The starting design is a 124-residue nanobody set against a helix and the neighbouring strands of acylphosphatase from Megamonas.

Target: MTDVKRYKAILTGRVQGVGLRFFTMENASKLGLTGWVKNMADGTVHLEVQGEDSVITEFVNIIKKGNFIINVETFDAEEIPVIEEEKAFIIRN

Starting binder: QVQLQESGGGLVQAGGSLRLSCTTSGFPIFLYRMSWFRQAPGEEREFVGEIGSFRGNTRYADSVKGRFTISRDNAKNTFYLQMNSLKTEDTAVYYCARRKRLGGSDDAEDFDPWGQGTQVTVSS

The two are predicted to dock like this:
Amino acid sequence: MTDVKRYKAILTGRVQGVGLRFFTMENASKLGLTGWVKNMADGTVHLEVQGEDSVITEFVNIIKKGNFIINVETFDAEEIPVIEEEKAFIIRN
Amino acid sequence: QVQLQESGGGLVQAGGSLRLSCTTSGFPIFLYRMSWFRQAPGEEREFVGEIGSFRGNTRYADSVKGRFTISRDNAKNTFYLQMNSLKTEDTAVYYCARRKRLGGSDDAEDFDPWGQGTQVTVSS
């Protein structure tokens, strides 16, 4: 198996109430990544994403690009331990 | 291997300017908050400022705010510290560092890896 990594990240900007969680889940699922995304009370969006580093890089570029409504101003990441046998990317509430 | 290397230090007169560079390798810089610290002889490392990963909100220590500016060039895996209106108290070894732990702490323990440092000496 190639190098699997996991990151947690905090997203700021126009990130809540704009469909970012569904956008994130859809793109992560298409790319075979696992993890979760959640709106936070402070107006940020937190996520964890796991997969091959090159695929995560593609995913992050999609998120940073956003769309007409979604505008991610910062995406700050921390590498964290891999979670074995995670099977999906989900939205957490 | 993850590496950071500072350059651009030197001797400058008070009131002058100097630009430091931090060149990185071995990690995707555009994912991370990146920071500058400095250390005068006999002192602990002091947070100078940091820049966010994407569009780059910056934050600075009060002692340098308005005089120092951090920027990044993700295509070159490099970020910069532009130092203007330098004072003798700015004399220190300057380090770049990657934030490893998300949060608000500016303690050195929340950063890894570090560069080797570059000396800045401001003469009166």

Numbering runs sequentially along each chain, not by an antibody scheme. The binder's CDR1 loop spans target V60 on the helix and Y7 and A77 on the strands. CDR2 meets target K64, V72 and E73, while CDR3 reaches across to K8 and I10. All structures and outcomes here are computed, not measured.

Q: Binder Y32 rests on target A77. Which binds more strongly, Y32->F or the starting design?

A: The variant is predicted to be stronger and is kept. F32 touches target Y7, A77 and E78, and binder R98 gains a salt bridge to target E79. Shedding the hydroxyl probably lets the ring settle more snugly.

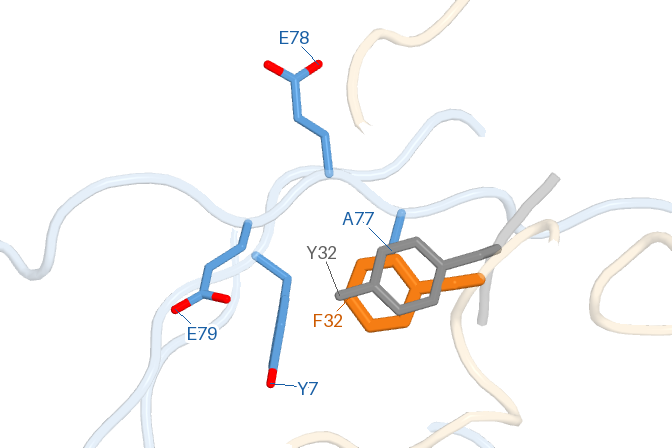
Y32->F, with the old side chain gray, the new one orange, and target Y7, A77, E78 and E79 blue. Dashes in these pictures mark polar contacts in a single prediction; the text goes by what most predictions agree on, which may be fewer bonds.

Q: Beside that ring, binder R33 forms a salt bridge with target D76. Is F32->Y + R33->S a better binder?

A: No, it is predicted to be far poorer, with no reliable placement on the target. The starting design docks with Y32, so losing the salt bridge probably adds to the damage.

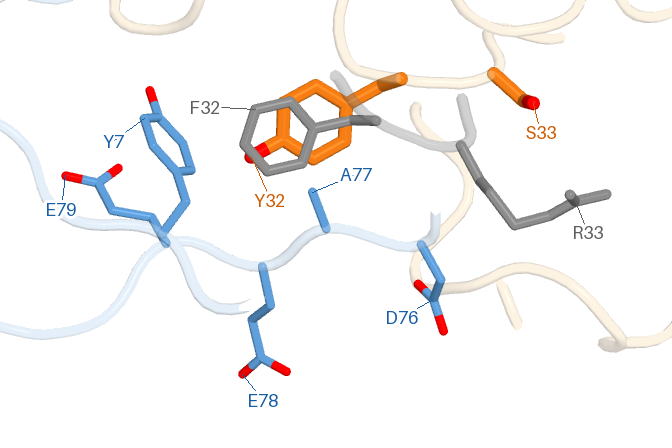
F32->Y + R33->S near target Y7, D76 and A77.

Q: Binder F30 lies against target V60, N61 and K64. Is F30->I likely to make the binder stickier?

A: Yes, much stickier in the prediction, and the swap carries forward. I30 keeps target V60 and N61 but leaves K64. A compact side chain may suit the helix better, though the contacts hardly explain so large a gain.

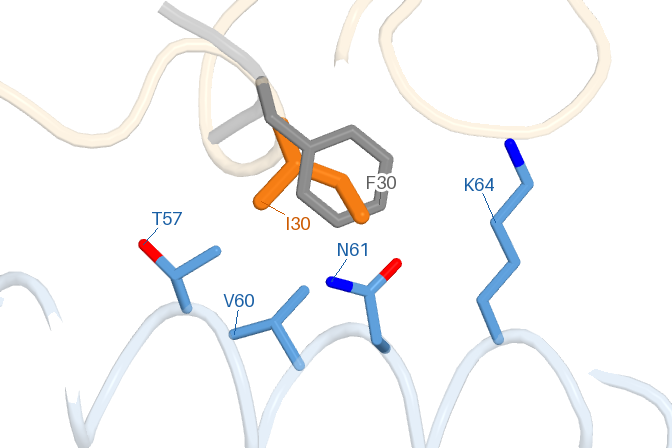
F30->I beside target T57, V60, N61 and K64.

Q: Binder F32 touches target Y7, A77 and E78. Does F32->L tighten binding?

A: No, modelled binding is far weaker. L32 makes no lasting contact, and binder L31 loses its backbone hydrogen bond to target A77. Leucine seems to lack the ring's reach and flat face.

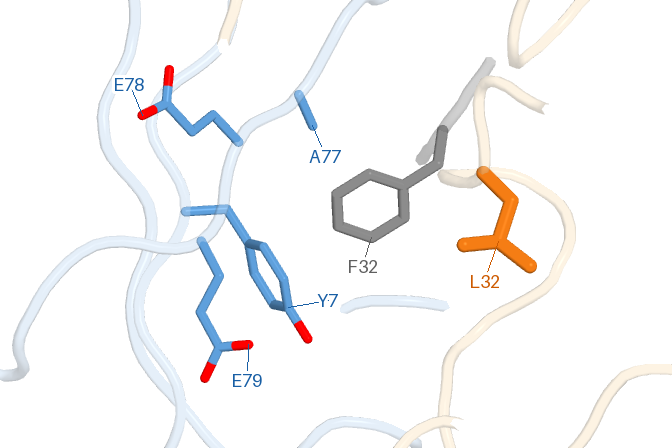
F32->L near target Y7, A77 and E78.

Q: Binder F54 nestles among target V60, I63, K64, V72 and F75. Which way does F54->K move binding?

A: Sharply downward, as computed. K54 hydrogen-bonds to the backbone of target V72 and touches E73, but leaves the largely greasy patch, which probably suits a charged side chain poorly.

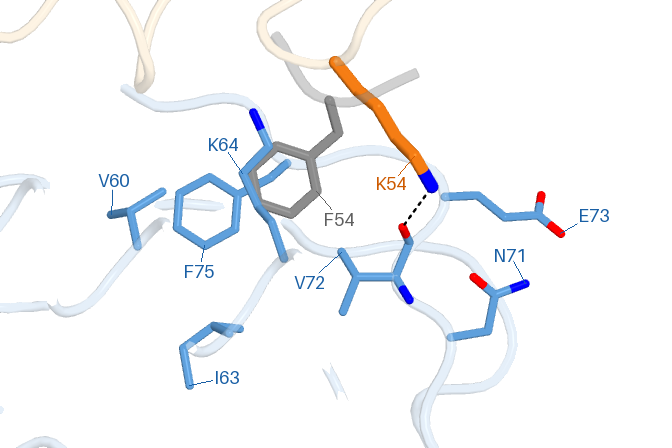
F54->K with target V60, I63, V72, E73 and F75.

Q: Binder K100 grazes target E78, while L102 covers target K8, I10 and D76 through E78. How does K100->A + L102->I rank against the best design so far?

A: Predicted binding is stronger, and both swaps stay. A100 remains peripheral, while I102 adds target A9, although some CDR1 contacts drop away. Isoleucine may fit the strands better, but this variant alone cannot divide the credit.

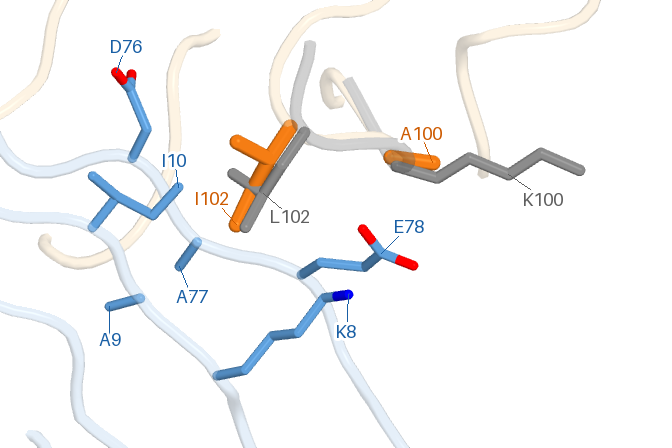
K100->A + L102->I by target K8, A9, I10 and E78.

Q: Binder D106 has no stable contact with the target. Is D106->T an improvement?

A: No, they are on par in the prediction, so D106 stays. T106 does not engage either, which may explain the tie, though binder G103 gains a backbone hydrogen bond to target D76.

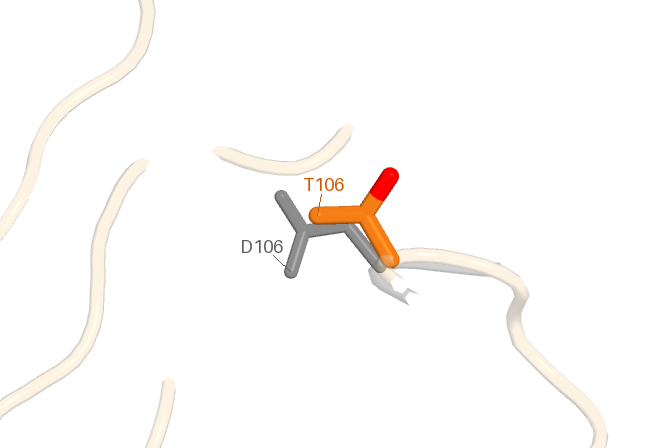
D106->T, with no target residue close enough to draw.

Q: Binder F54 still covers target V60, I63, K64, V72 and F75. Is F54->L likely to be stickier?

A: No, it is expected to be less sticky. L54 trades target V60 and I63 for E73 and T74. As with lysine, losing the ring's reach to the helix appears costly.

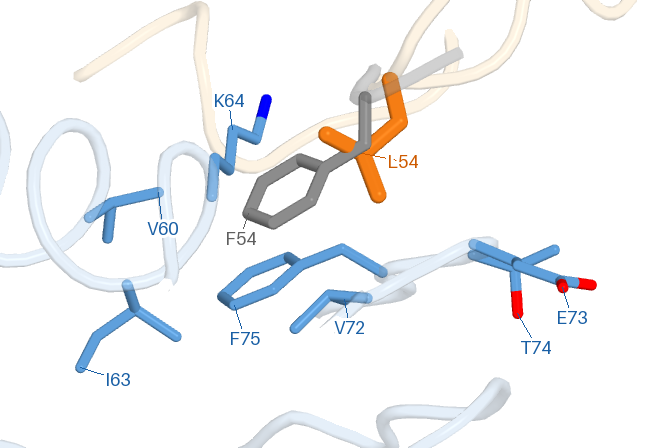
F54->L among target V60, I63, V72, T74 and F75.

Q: Binder R55 hydrogen-bonds to target N71 and leans on E73, while binder R98 pairs with target E79. Does R55->Y + R98->K strengthen the grip?

A: No, the modelled grip is weaker. Y55 exchanges target N71 for K64, and K98 loses the salt bridge despite keeping its charge. Either swap could be responsible.

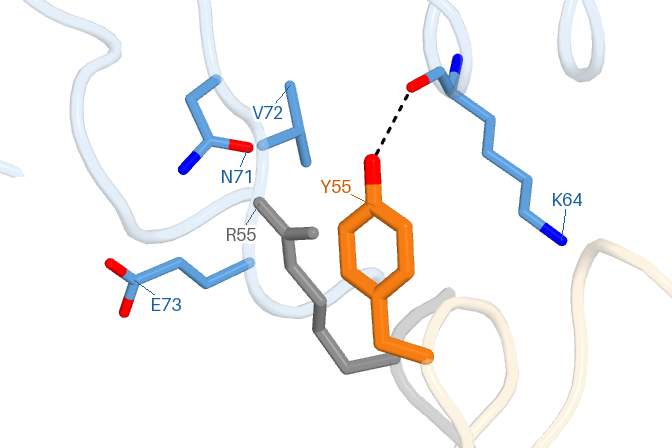
R55->Y near target K64, N71, V72 and E73.

Q: Binder L31 sits among target Y7, I56, V60, F75 and A77. In which direction does L31->V take binding?

A: Predicted binding declines. V31 makes a backbone hydrogen bond with target A77 but misses Y7 and I56. Valine is probably too short to fill this hydrophobic site.

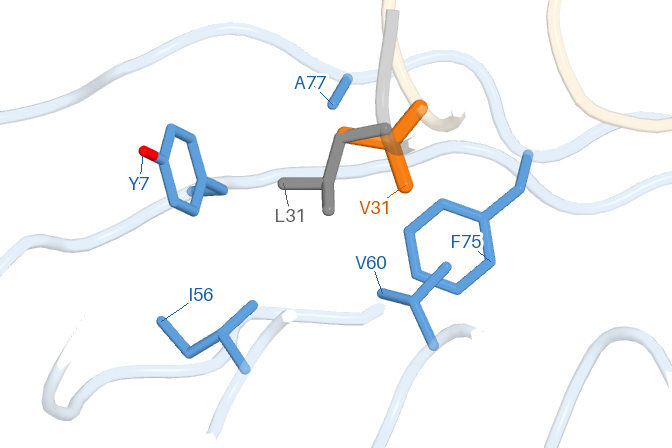
L31->V among target Y7, I56, V60, F75 and A77.

Q: Binder F32 now contacts target Y7 and A77. Which binds more strongly, F32->R or the best design so far?

A: The best design so far, by a wide predicted margin. R32 only brushes target A77, E78 and E79. Nearby acidic residues apparently cannot compensate for the lost ring packing.

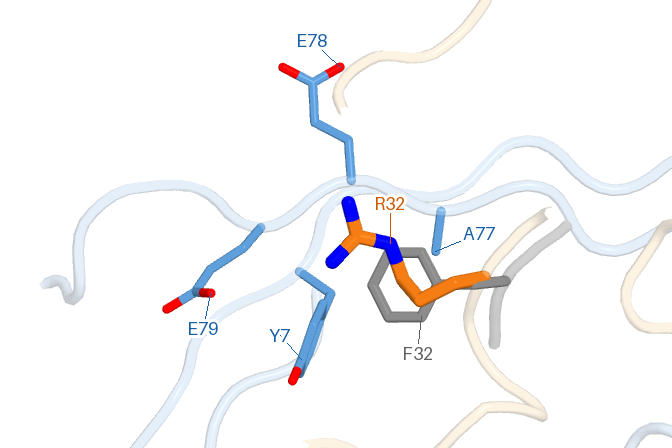
F32->R near target Y7, A77, E78 and E79.

Q: Binder P28 touches target Y7 and D53, and binder L31 reaches target Y7 and I56 within its hydrophobic site. Is P28->M + L31->V a better binder?

A: No, it is computed to be far poorer. M28 shifts to target T57 and V60, which binder I30 no longer touches, and V31 again falls short. Since valine alone costs less, methionine probably adds a disturbance of its own.

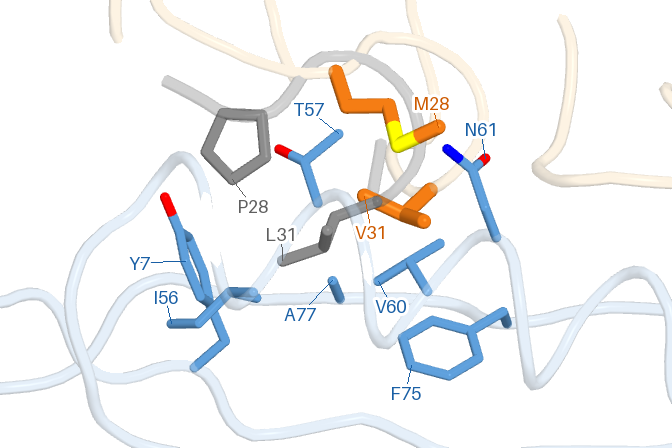
P28->M + L31->V with target Y7, I56, T57 and V60.

Q: Binder R101 only skims target E78. Is R101->H likely to add stickiness?

A: No, expected binding is about unchanged, and R101 stays. H101 rests against target E78 and hydrogen-bonds to it, but such a bond may do little more than replace one with water.

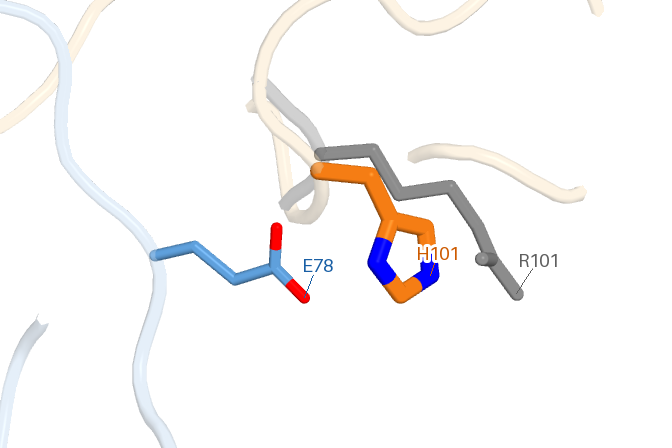
R101->H beside target E78.

Q: Binder A100 is in faint contact with target E78. Does reverting it, A100->K, make the binder stickier?

A: No, it is modelled as about equally sticky, so A100 stays. K100 is just as marginal, though binder L31 regains its backbone bond to target A77. This points to L102->I as the source of the earlier paired gain.

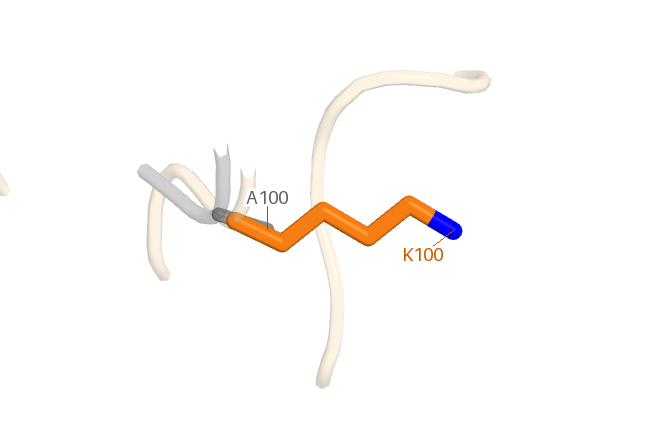
A100->K, with no target residue near enough to show.

Q: With A100 at the fringe, binder I102 spans target K8 through I10 and D76 through E78. Which way does A100->V + I102->L move binding?

A: Downward, in the prediction. V100 hardly meets target E78, and L102 loses target A9. That fits a preference for isoleucine, although valine's effect is not isolated.

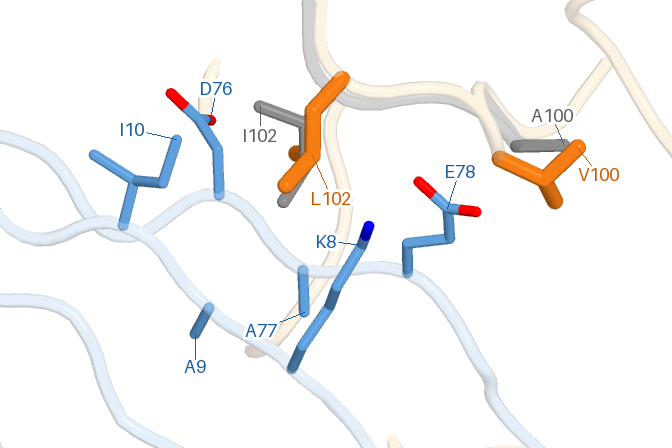
A100->V + I102->L by target K8, A9, I10 and E78.

Q: Binder I102 bridges those same two target strands. How does I102->N compare with the best design so far?

A: It is predicted to bind more weakly. N102 hydrogen-bonds to the backbone of target D76 and A77 but lets go of K8, A9 and I10. Nonpolar packing seems worth more here than extra polar bonds.

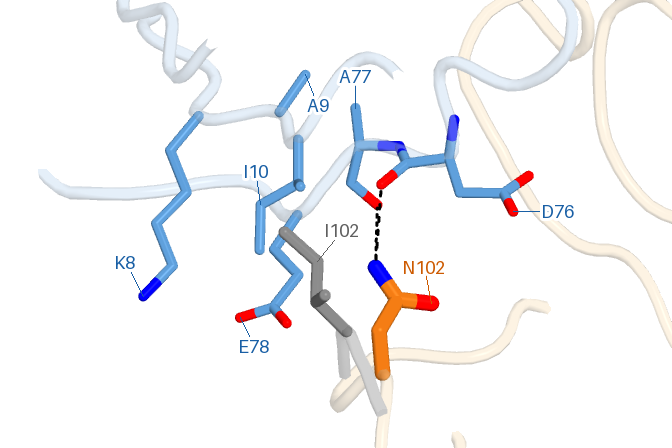
I102->N with target K8, A9, I10, D76 and A77.

The best design overall carries F30->I + Y32->F + K100->A + L102->I. It has a confidently modelled interface and is predicted to bind far better than the start.

Final binder: QVQLQESGGGLVQAGGSLRLSCTTSGFPIILFRMSWFRQAPGEEREFVGEIGSFRGNTRYADSVKGRFTISRDNAKNTFYLQMNSLKTEDTAVYYCARRARIGGSDDAEDFDPWGQGTQVTVSS

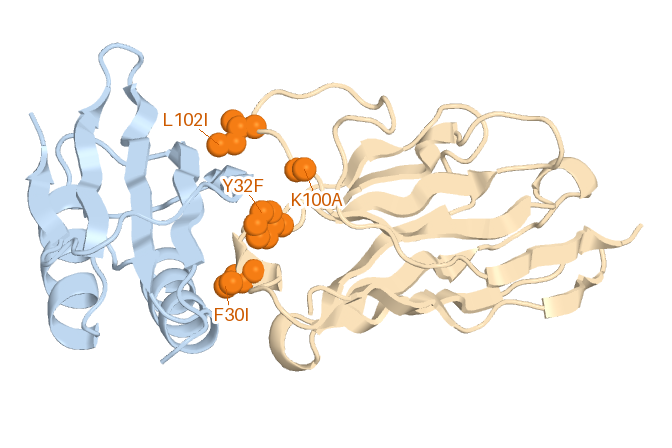
The final complex, with the target pale blue, the binder pale orange and the changed side chains as orange spheres.

The predictions favor a binder with closely fitted hydrophobic side chains. In CDR1, that means compact I30 on the target helix, L31 long enough to reach target Y7 and I56, and an F32 ring against target Y7 and A77. Binder F54 supplies a second ring between helix and strand, and I102 lies across two strands. Around this core, it seems prudent to keep binder P28 and the arginines R33, R55 and R98, whose polar partners are target D76, N71 and E79 respectively, though all four are changed only in paired swaps.

The same predictions argue against replacing either ring with leucine or a positive charge, putting a bulky ring at binder position 30, shortening L31, or trading the packing of I102 for hydrogen bonds. The single swaps tried at binder positions 100, 101 and 106 make little difference to computed binding.